The target is a DUF507 family protein from Actinomycetota, possibly a single domain of it.

Target sequence: MVDEIEEFVRRGKLWNKDDLNELIGRLEAEAEATDDPIPHQLSAPLRALLVRMRIGDVPNRLASDVEGIVYPRLWKVMEAARDGLPDAELRTRIEVFNRRLSRTFAQER

Starting nanobody, numbered sequentially like the target: EVQLVESGGGLVQAGGSLRLSCVASGIIDSSSIMAWYRQPPGNERDWVATIASGRTFYADSVKGRFTVSRDNAKNTLYLQMNSLEPEDTATYYCWDDDRKIWGQGTLVTVSS

Modelled complex:
Amino acid sequence: MVDEIEEFVRRGKLWNKDDLNELIGRLEAEAEATDDPIPHQLSAPLRALLVRMRIGDVPNRLASDVEGIVYPRLWKVMEAARDGLPDAELRTRIEVFNRRLSRTFAQER
Amino acid sequence: EVQLVESGGGLVQAGGSLRLSCVASGIIDSSSIMAWYRQPPGNERDWVATIASGRTFYADSVKGRFTVSRDNAKNTLYLQMNSLEPEDTATYYCWDDDRKIWGQGTLVTVSS
Repeated sequence: MVDEIEEFVRRGKLWNKDDLNELIGRLEAEAEATDDPIPHQLSAPLRALLVRMRIGDVPNRLASDVEGIVYPRLWKVMEAARDGLPDAELRTRIEVFNRRLSRTFAQER
Repeated sequence: EVQLVESGGGLVQAGGSLRLSCVASGIIDSSSIMAWYRQPPGNERDWVATIASGRTFYADSVKGRFTVSRDNAKNTLYLQMNSLEPEDTATYYCWDDDRKIWGQGTLVTVSS
């Protein structure tokens, strides 16, 4: 999880569907291999975003705002995992990420 | 009760530079996510730059020209803007993403 997120954020290719799908796939594989639900809790909102990208449901005017949510919030999740913070803190940061992203699309005008 | 106050805006010629400041009235946690947004005249507010725990992120339109930084001792967020273009004309807002508070904004006008 840590190395995959760091690499994804460093590349800065959010709108590349293959790069996003690869991150999602690695998170889901880790969740299954370790029987740990936390990587899947992160992959779920990312998969929802990927679906929107594939069907063309990301308005251009929101693209910059979505980047401004995804990159810093993924970085905060990676830091919690890297620093060995409690699972409760990791889940909280993933929950904040999901809420911020969901609200951005829900507030579409 | 934290308030954010932006300053440093003004009129500048294309190709020029400005440094914006955002001073917090209380202590900002060094791990807080802080950002700059801008609202061009007649348009919606756009993300510009974010700092999270010393890692910086930029919108494509400003990469290589703008630098966000933080001085935790002064509770201040900075935006160094170089190679300014008329398209950078906007009201610039400071945002504390953890507290969900905006500053009042500072106007930057870039003339050709």

All structures and effects described here come from computational prediction, and none has been measured.

Trial 1 makes I33P/S53K/R55F in the starting binder, which has no reliable placement on the target and thus no assignable contacts. With these replacements, binding is predicted to weaken. The variant is also unplaced, leaving the cause unknown, and is discarded.

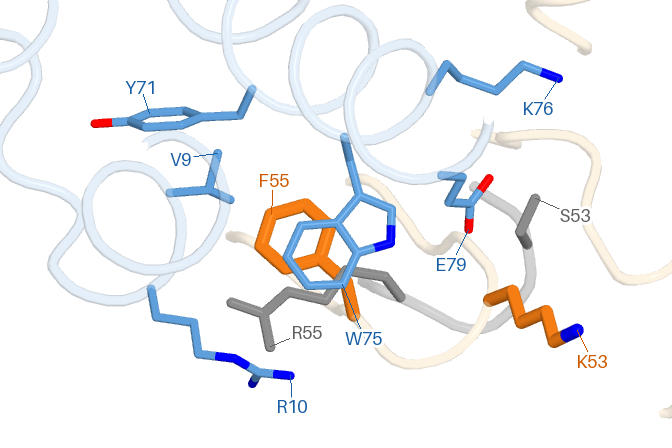
Binder replacements S53K/R55F near target V9, W75 and E79, with old side chains in gray, new ones in orange and target residues in blue. Only one of the repeated predictions is pictured each time, with dashes for its possible hydrogen bonds; the discussion ignores those that don't recur across predictions.

Trial 2 applies S53A/R55G/D97N to the same start, again without known contacts. The combination disfavors modelled binding. It removes a hydroxyl and two charges, but no dependable interface emerges to explain the result, and it is dropped.

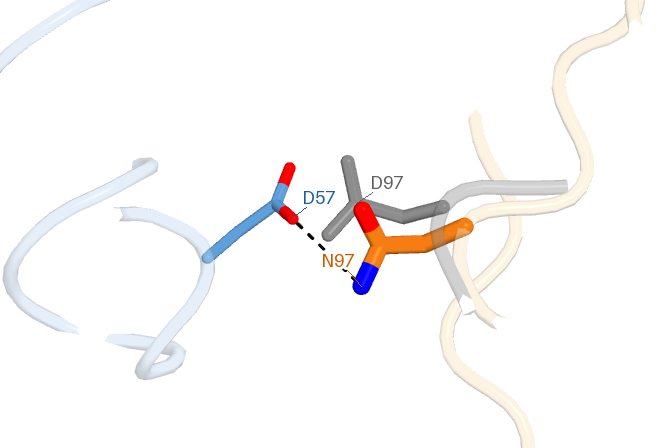
Binder D97N near target D57, with the old binder superposed on the new pose.

Trial 3 tests R55Y alone, at a CDR2 position with no established partner. The change decreases predicted affinity. The aromatic ring does not settle the binder on the target, so arginine stays.

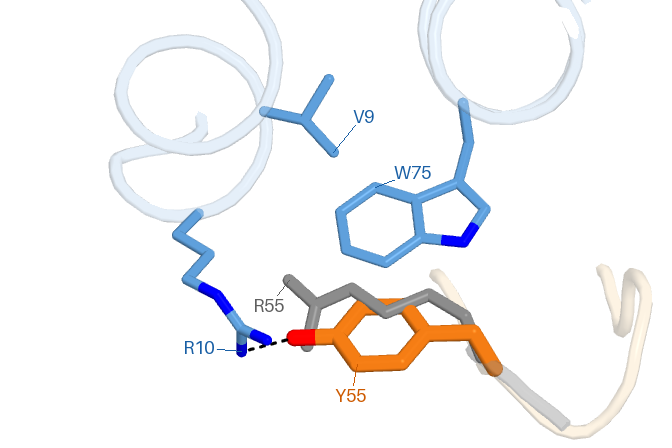
Binder R55Y near target V9, R10 and W75.

Trial 4 makes T50V, exchanging a hydroxyl for a methyl group at another CDR2 residue without defined contacts. In the model, this appears to compromise binding. The placement remains uncertain and offers no explanation, and the starting design stands.

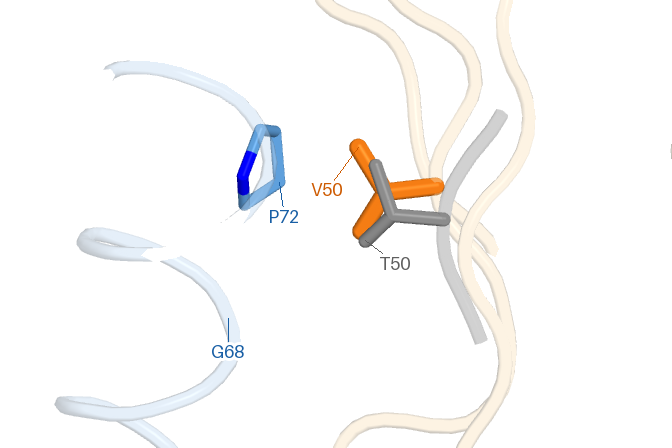
Binder T50V near target G68 and P72.

Trial 5 introduces A52V, enlarging a CDR2 alanine that likewise has no known partner. Binding is predicted to improve, and this becomes the best design so far. The binder now adopts a credible pose, with its V52 against target P72 and K76. The added methyl groups probably anchor the loop on the proline ring and the aliphatic part of the lysine.

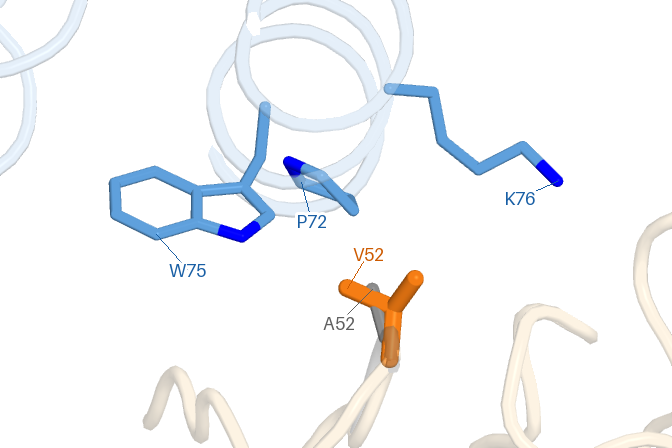
Binder A52V beside target P72, W75 and K76.

Trial 6 adds I33V/S53R/D98S to this design. Binder I33, in CDR1, lies against target P72, R73 and K76. Binder S53, in CDR2, hydrogen-bonds to target E79, and binder D98, in CDR3, forms a salt bridge with target R73. The set strongly disfavors predicted binding and is rejected. The pose becomes unreliable, possibly because two polar anchors change at once, although the effects cannot be separated.

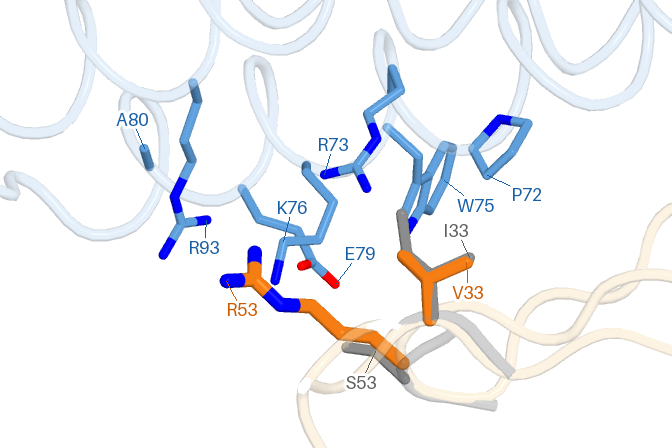
Binder I33V/S53R near target P72, R73, K76 and E79, superposed on the earlier pose.

Trial 7 makes I33M/S53Y/F57I, altering the same contacts of binder I33 and S53 along with those of CDR2 residue F57, which rests on target V9, Y71 and P72. Computed affinity decreases sharply, and the variant is set aside. No clear docking arrangement survives. Tyrosine may be too bulky for the serine's place, but no single replacement can be blamed.

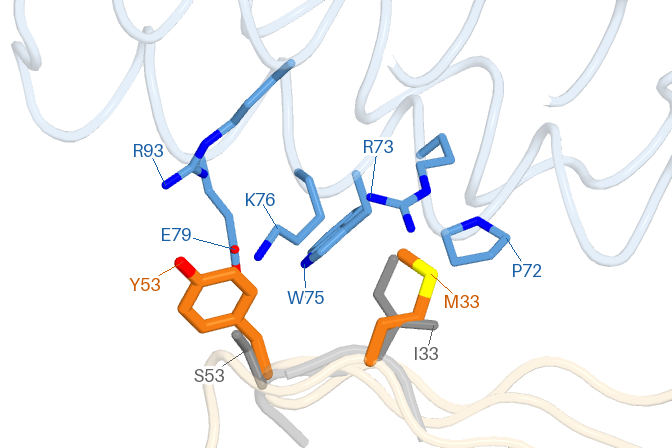
Binder I33M/S53Y near target P72, K76 and E79, superposed on the earlier pose.

Trial 8 tests S53I alone, removing the binder hydroxyl that bonds to target E79. This appears to compromise modelled binding severely, so serine is retained. The binder loses its defined placement. Isoleucine cannot donate a side-chain hydrogen bond, and this result and the earlier variants suggest that the site suits a small polar residue.

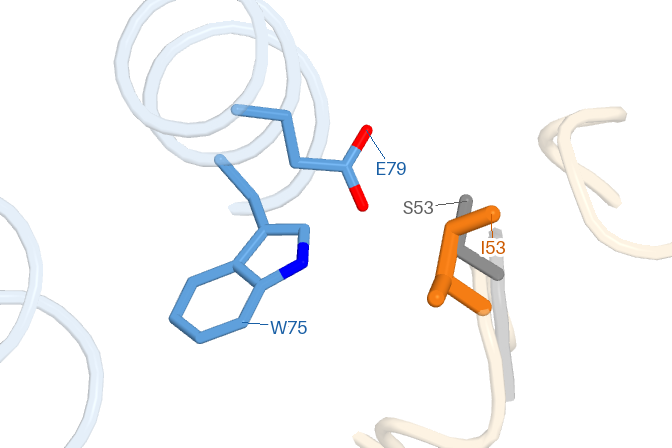
Binder S53I near target W75 and E79.

Trial 9 makes S31I in CDR1, where the binder's serine has a backbone hydrogen bond with target K76. Binding is expected to weaken, and the replacement is not kept. The pose is again uncertain. A backbone bond need not depend on the side chain, so the branched isoleucine may instead crowd or reshape the loop.

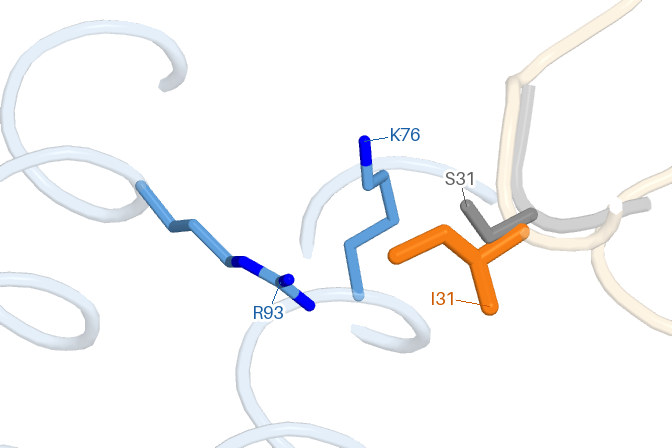
Binder S31I near target K76 and R93.

Trial 10 combines V52I/F57Y/D98T. Binder V52 touches target P72 and K76, binder F57 touches target V9, Y71 and P72, and binder D98 pairs with target R73. The combination strongly disfavors computed binding and is discarded. The model no longer places the binder convincingly, which could reflect the lost charge, added bulk at either CDR2 site, or both.

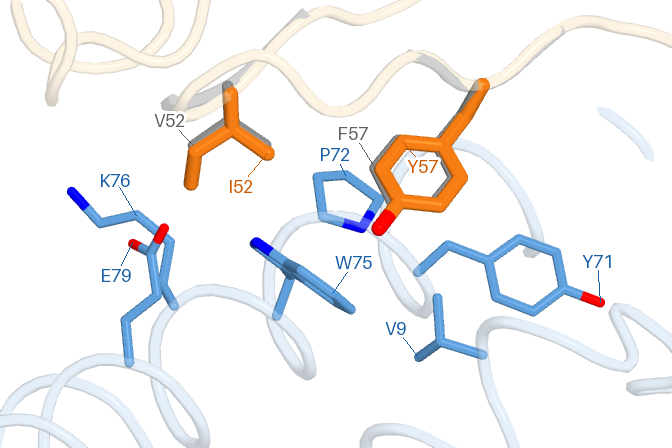
Binder V52I/F57Y near target V9, Y71, P72 and K76, superposed on the earlier pose.

Trial 11 tests I33V alone, shortening the binder side chain that meets target P72, R73 and K76. Predicted affinity increases greatly, making this the best design so far. The valine keeps contact with target R73 and K76, and binder D97 gains a backbone hydrogen bond with target R73. The smaller residue probably lets CDR3 seat more closely. The loss in trial 6 therefore more likely involves S53R or D98S.

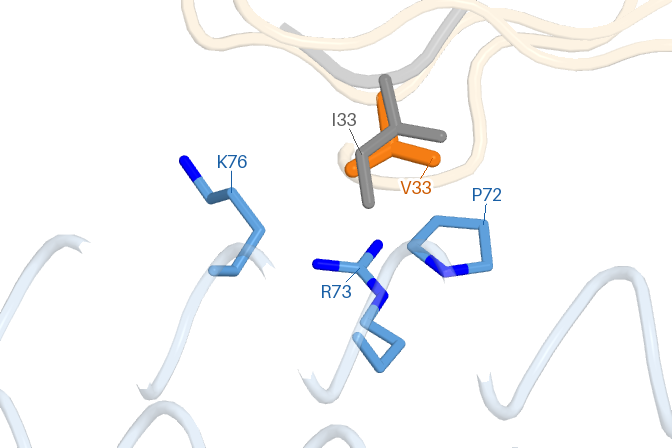
Binder I33V beside target P72, R73 and K76.

Trial 12 introduces V52E into the design now carrying A52V and I33V, at the binder valine that sits on target P72 and K76. It appears to impair predicted binding heavily and is rejected. No dependable pose remains. Despite the nearby lysine, this site seems to need nonpolar packing, and burying a carboxylate there is probably costly.

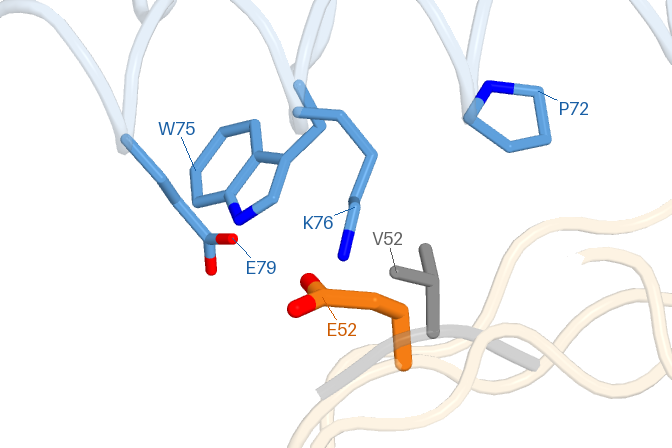
Binder V52E near target P72, W75, K76 and E79.

Trial 13 makes R55L/F57A/K100R. Binder R55 lies on target W75, binder F57 spans target V9, Y71, P72 and W75, and binder K100, in CDR3, only grazes target R100. Binding is predicted to weaken greatly, and the set is dropped. The leucine reaches target V9 and W75, binder V33 gains target P72, and binder V52 and S53 gain contacts with target W75. However, the alanine holds no lasting contact, and the new arginine approaches the like charge of target R103. Lost packing and repulsion may both contribute.

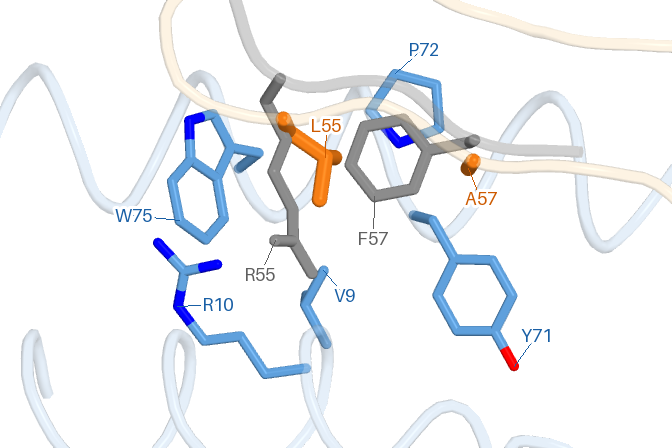
Binder R55L/F57A near target V9, Y71, P72 and W75.

Trial 14 isolates R55L at the binder's contact with target W75. Even alone, it strongly disfavors modelled binding, so arginine stays. The leucine still touches target W75 and binder V33 gains target P72, while binder F57 leaves target W75 and framework residue W47 loses its backbone hydrogen bond with target S64. These shifts do not clearly explain so large a drop. A branched side chain may fit the tryptophan less well than a long, flexible one.

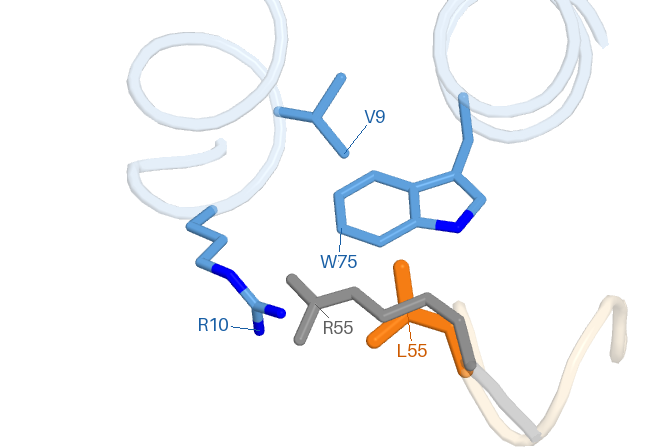
Binder R55L near target V9, R10 and W75.

Trial 15 makes D98R, reversing the charge of the binder residue paired with target R73. Predicted affinity decreases steeply, and aspartate is retained. The binder has no trustworthy placement, probably because an attractive ion pair gives way to two facing positive charges.

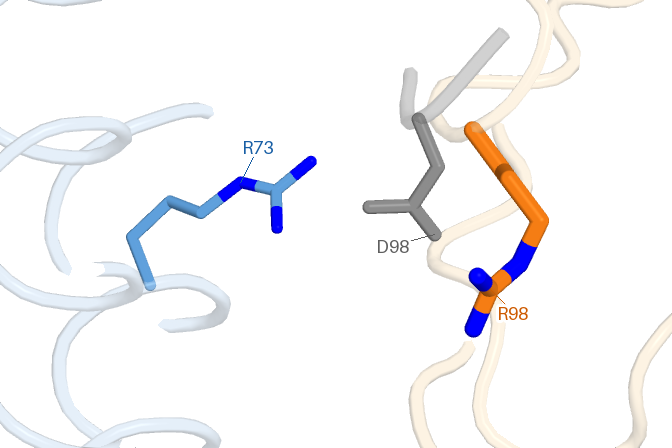
Binder D98R near target R73, superposed on the earlier pose.

Trial 16 combines R55D/D97Y/D98E. Binder R55 contacts target W75, and binder D98 pairs with target R73. Binder D97 forms salt bridges with target R73 and R100, rests against the latter and has a backbone hydrogen bond with the former. The set appears to compromise computed binding badly and is discarded. The interface is no longer well defined. Removing the charge that links both arginines is a plausible cause, though the other replacements may share responsibility.

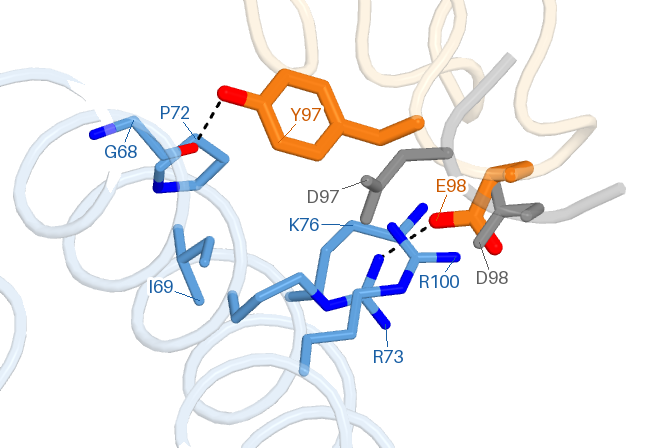
Binder D97Y/D98E near target P72, R73, K76 and R100.

Trial 17 makes G54D/R55M/K100Q. Binder G54, in CDR2, has no persistent contact, binder R55 lies on target W75, and binder K100 brushes target R100. Binding is predicted to improve, and all three enter the best design so far. The aspartate finds no steady partner, the methionine stays on target W75, and the glutamine lies against target R100 and hydrogen-bonds to target R103. Binder V33, W47 and F57 gain and lose the same contacts as in trial 14, so those shifts alone do not determine the outcome. Removing positive charge beside the target arginines may help, but no replacement is isolated.

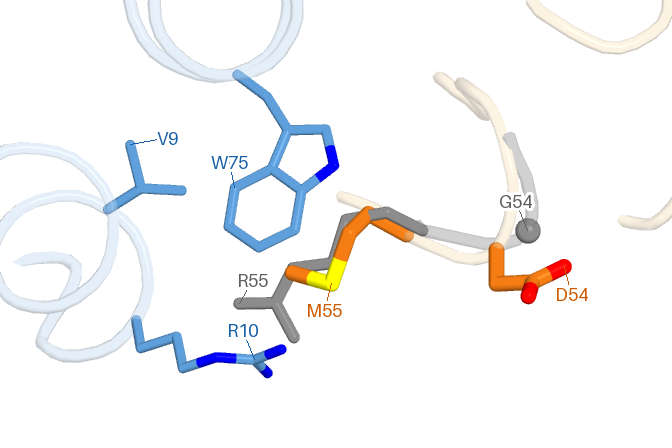
Binder G54D/R55M near target V9, R10 and W75.

Trial 18 introduces V33P/F57I/Q100E. Binder V33 touches target P72, R73 and K76, binder F57 touches target V9, Y71 and P72, and binder Q100 engages target R100 and R103. The combination favors predicted binding and is kept. The proline retains target P72 and K76, the isoleucine retains target V9 and Y71, and the glutamate forms salt bridges with both target R100 and R103. Binder W47 trades a backbone bond with target D65 for one with S64 and gains target Y71. Binder V52 shifts from target K76 to W75, and binder D97 loses its packing against target R100. The new ion pairs are a plausible source of the gain, although the three effects are not separable.

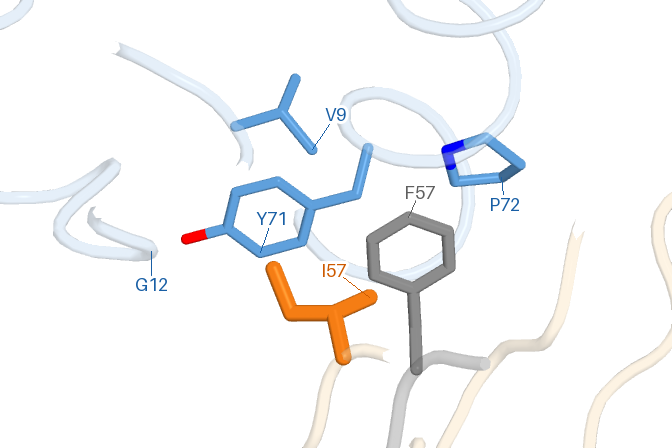
Binder F57I near target V9, G12, Y71 and P72.

The best design overall carries I33P/A52V/G54D/R55M/F57I/K100E. It has a confidently modelled interface and is predicted to bind far better than the start.

Final sequence: EVQLVESGGGLVQAGGSLRLSCVASGIIDSSSPMAWYRQPPGNERDWVATIVSDMTIYADSVKGRFTVSRDNAKNTLYLQMNSLEPEDTATYYCWDDDREIWGQGTLVTVSS

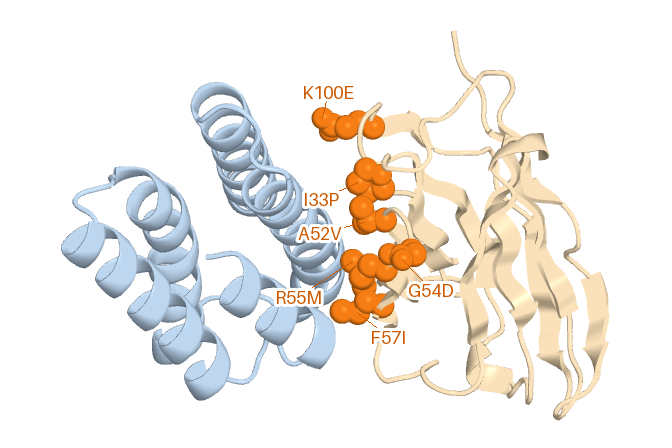
The final complex, with the target in pale blue, the binder in pale orange and side chains that differ from the start as orange spheres.

Against this target, the predictions favor a binder that covers the largely nonpolar helical patch of V9, Y71, P72 and W75 and presents acidic residues to R73, R100 and R103. The clearest support is for valine at binder position 52 and a compact residue at 33, either valine or, in combination, proline. Binder M55 and I57, each accepted only alongside other replacements, extend the packing to target V9. Binder T50 sits on target P72, and framework W47 covers target S64, E67, G68 and Y71.

For the polar contacts, the predictions favor serine at binder positions 31 and 53, bonding with target K76 and E79 respectively, and the acidic CDR3 trio D97, D98 and E100. They disfavor isoleucine at binder 31 or 53, glutamate at 52, leucine at 55 and positive charge facing the target's arginines.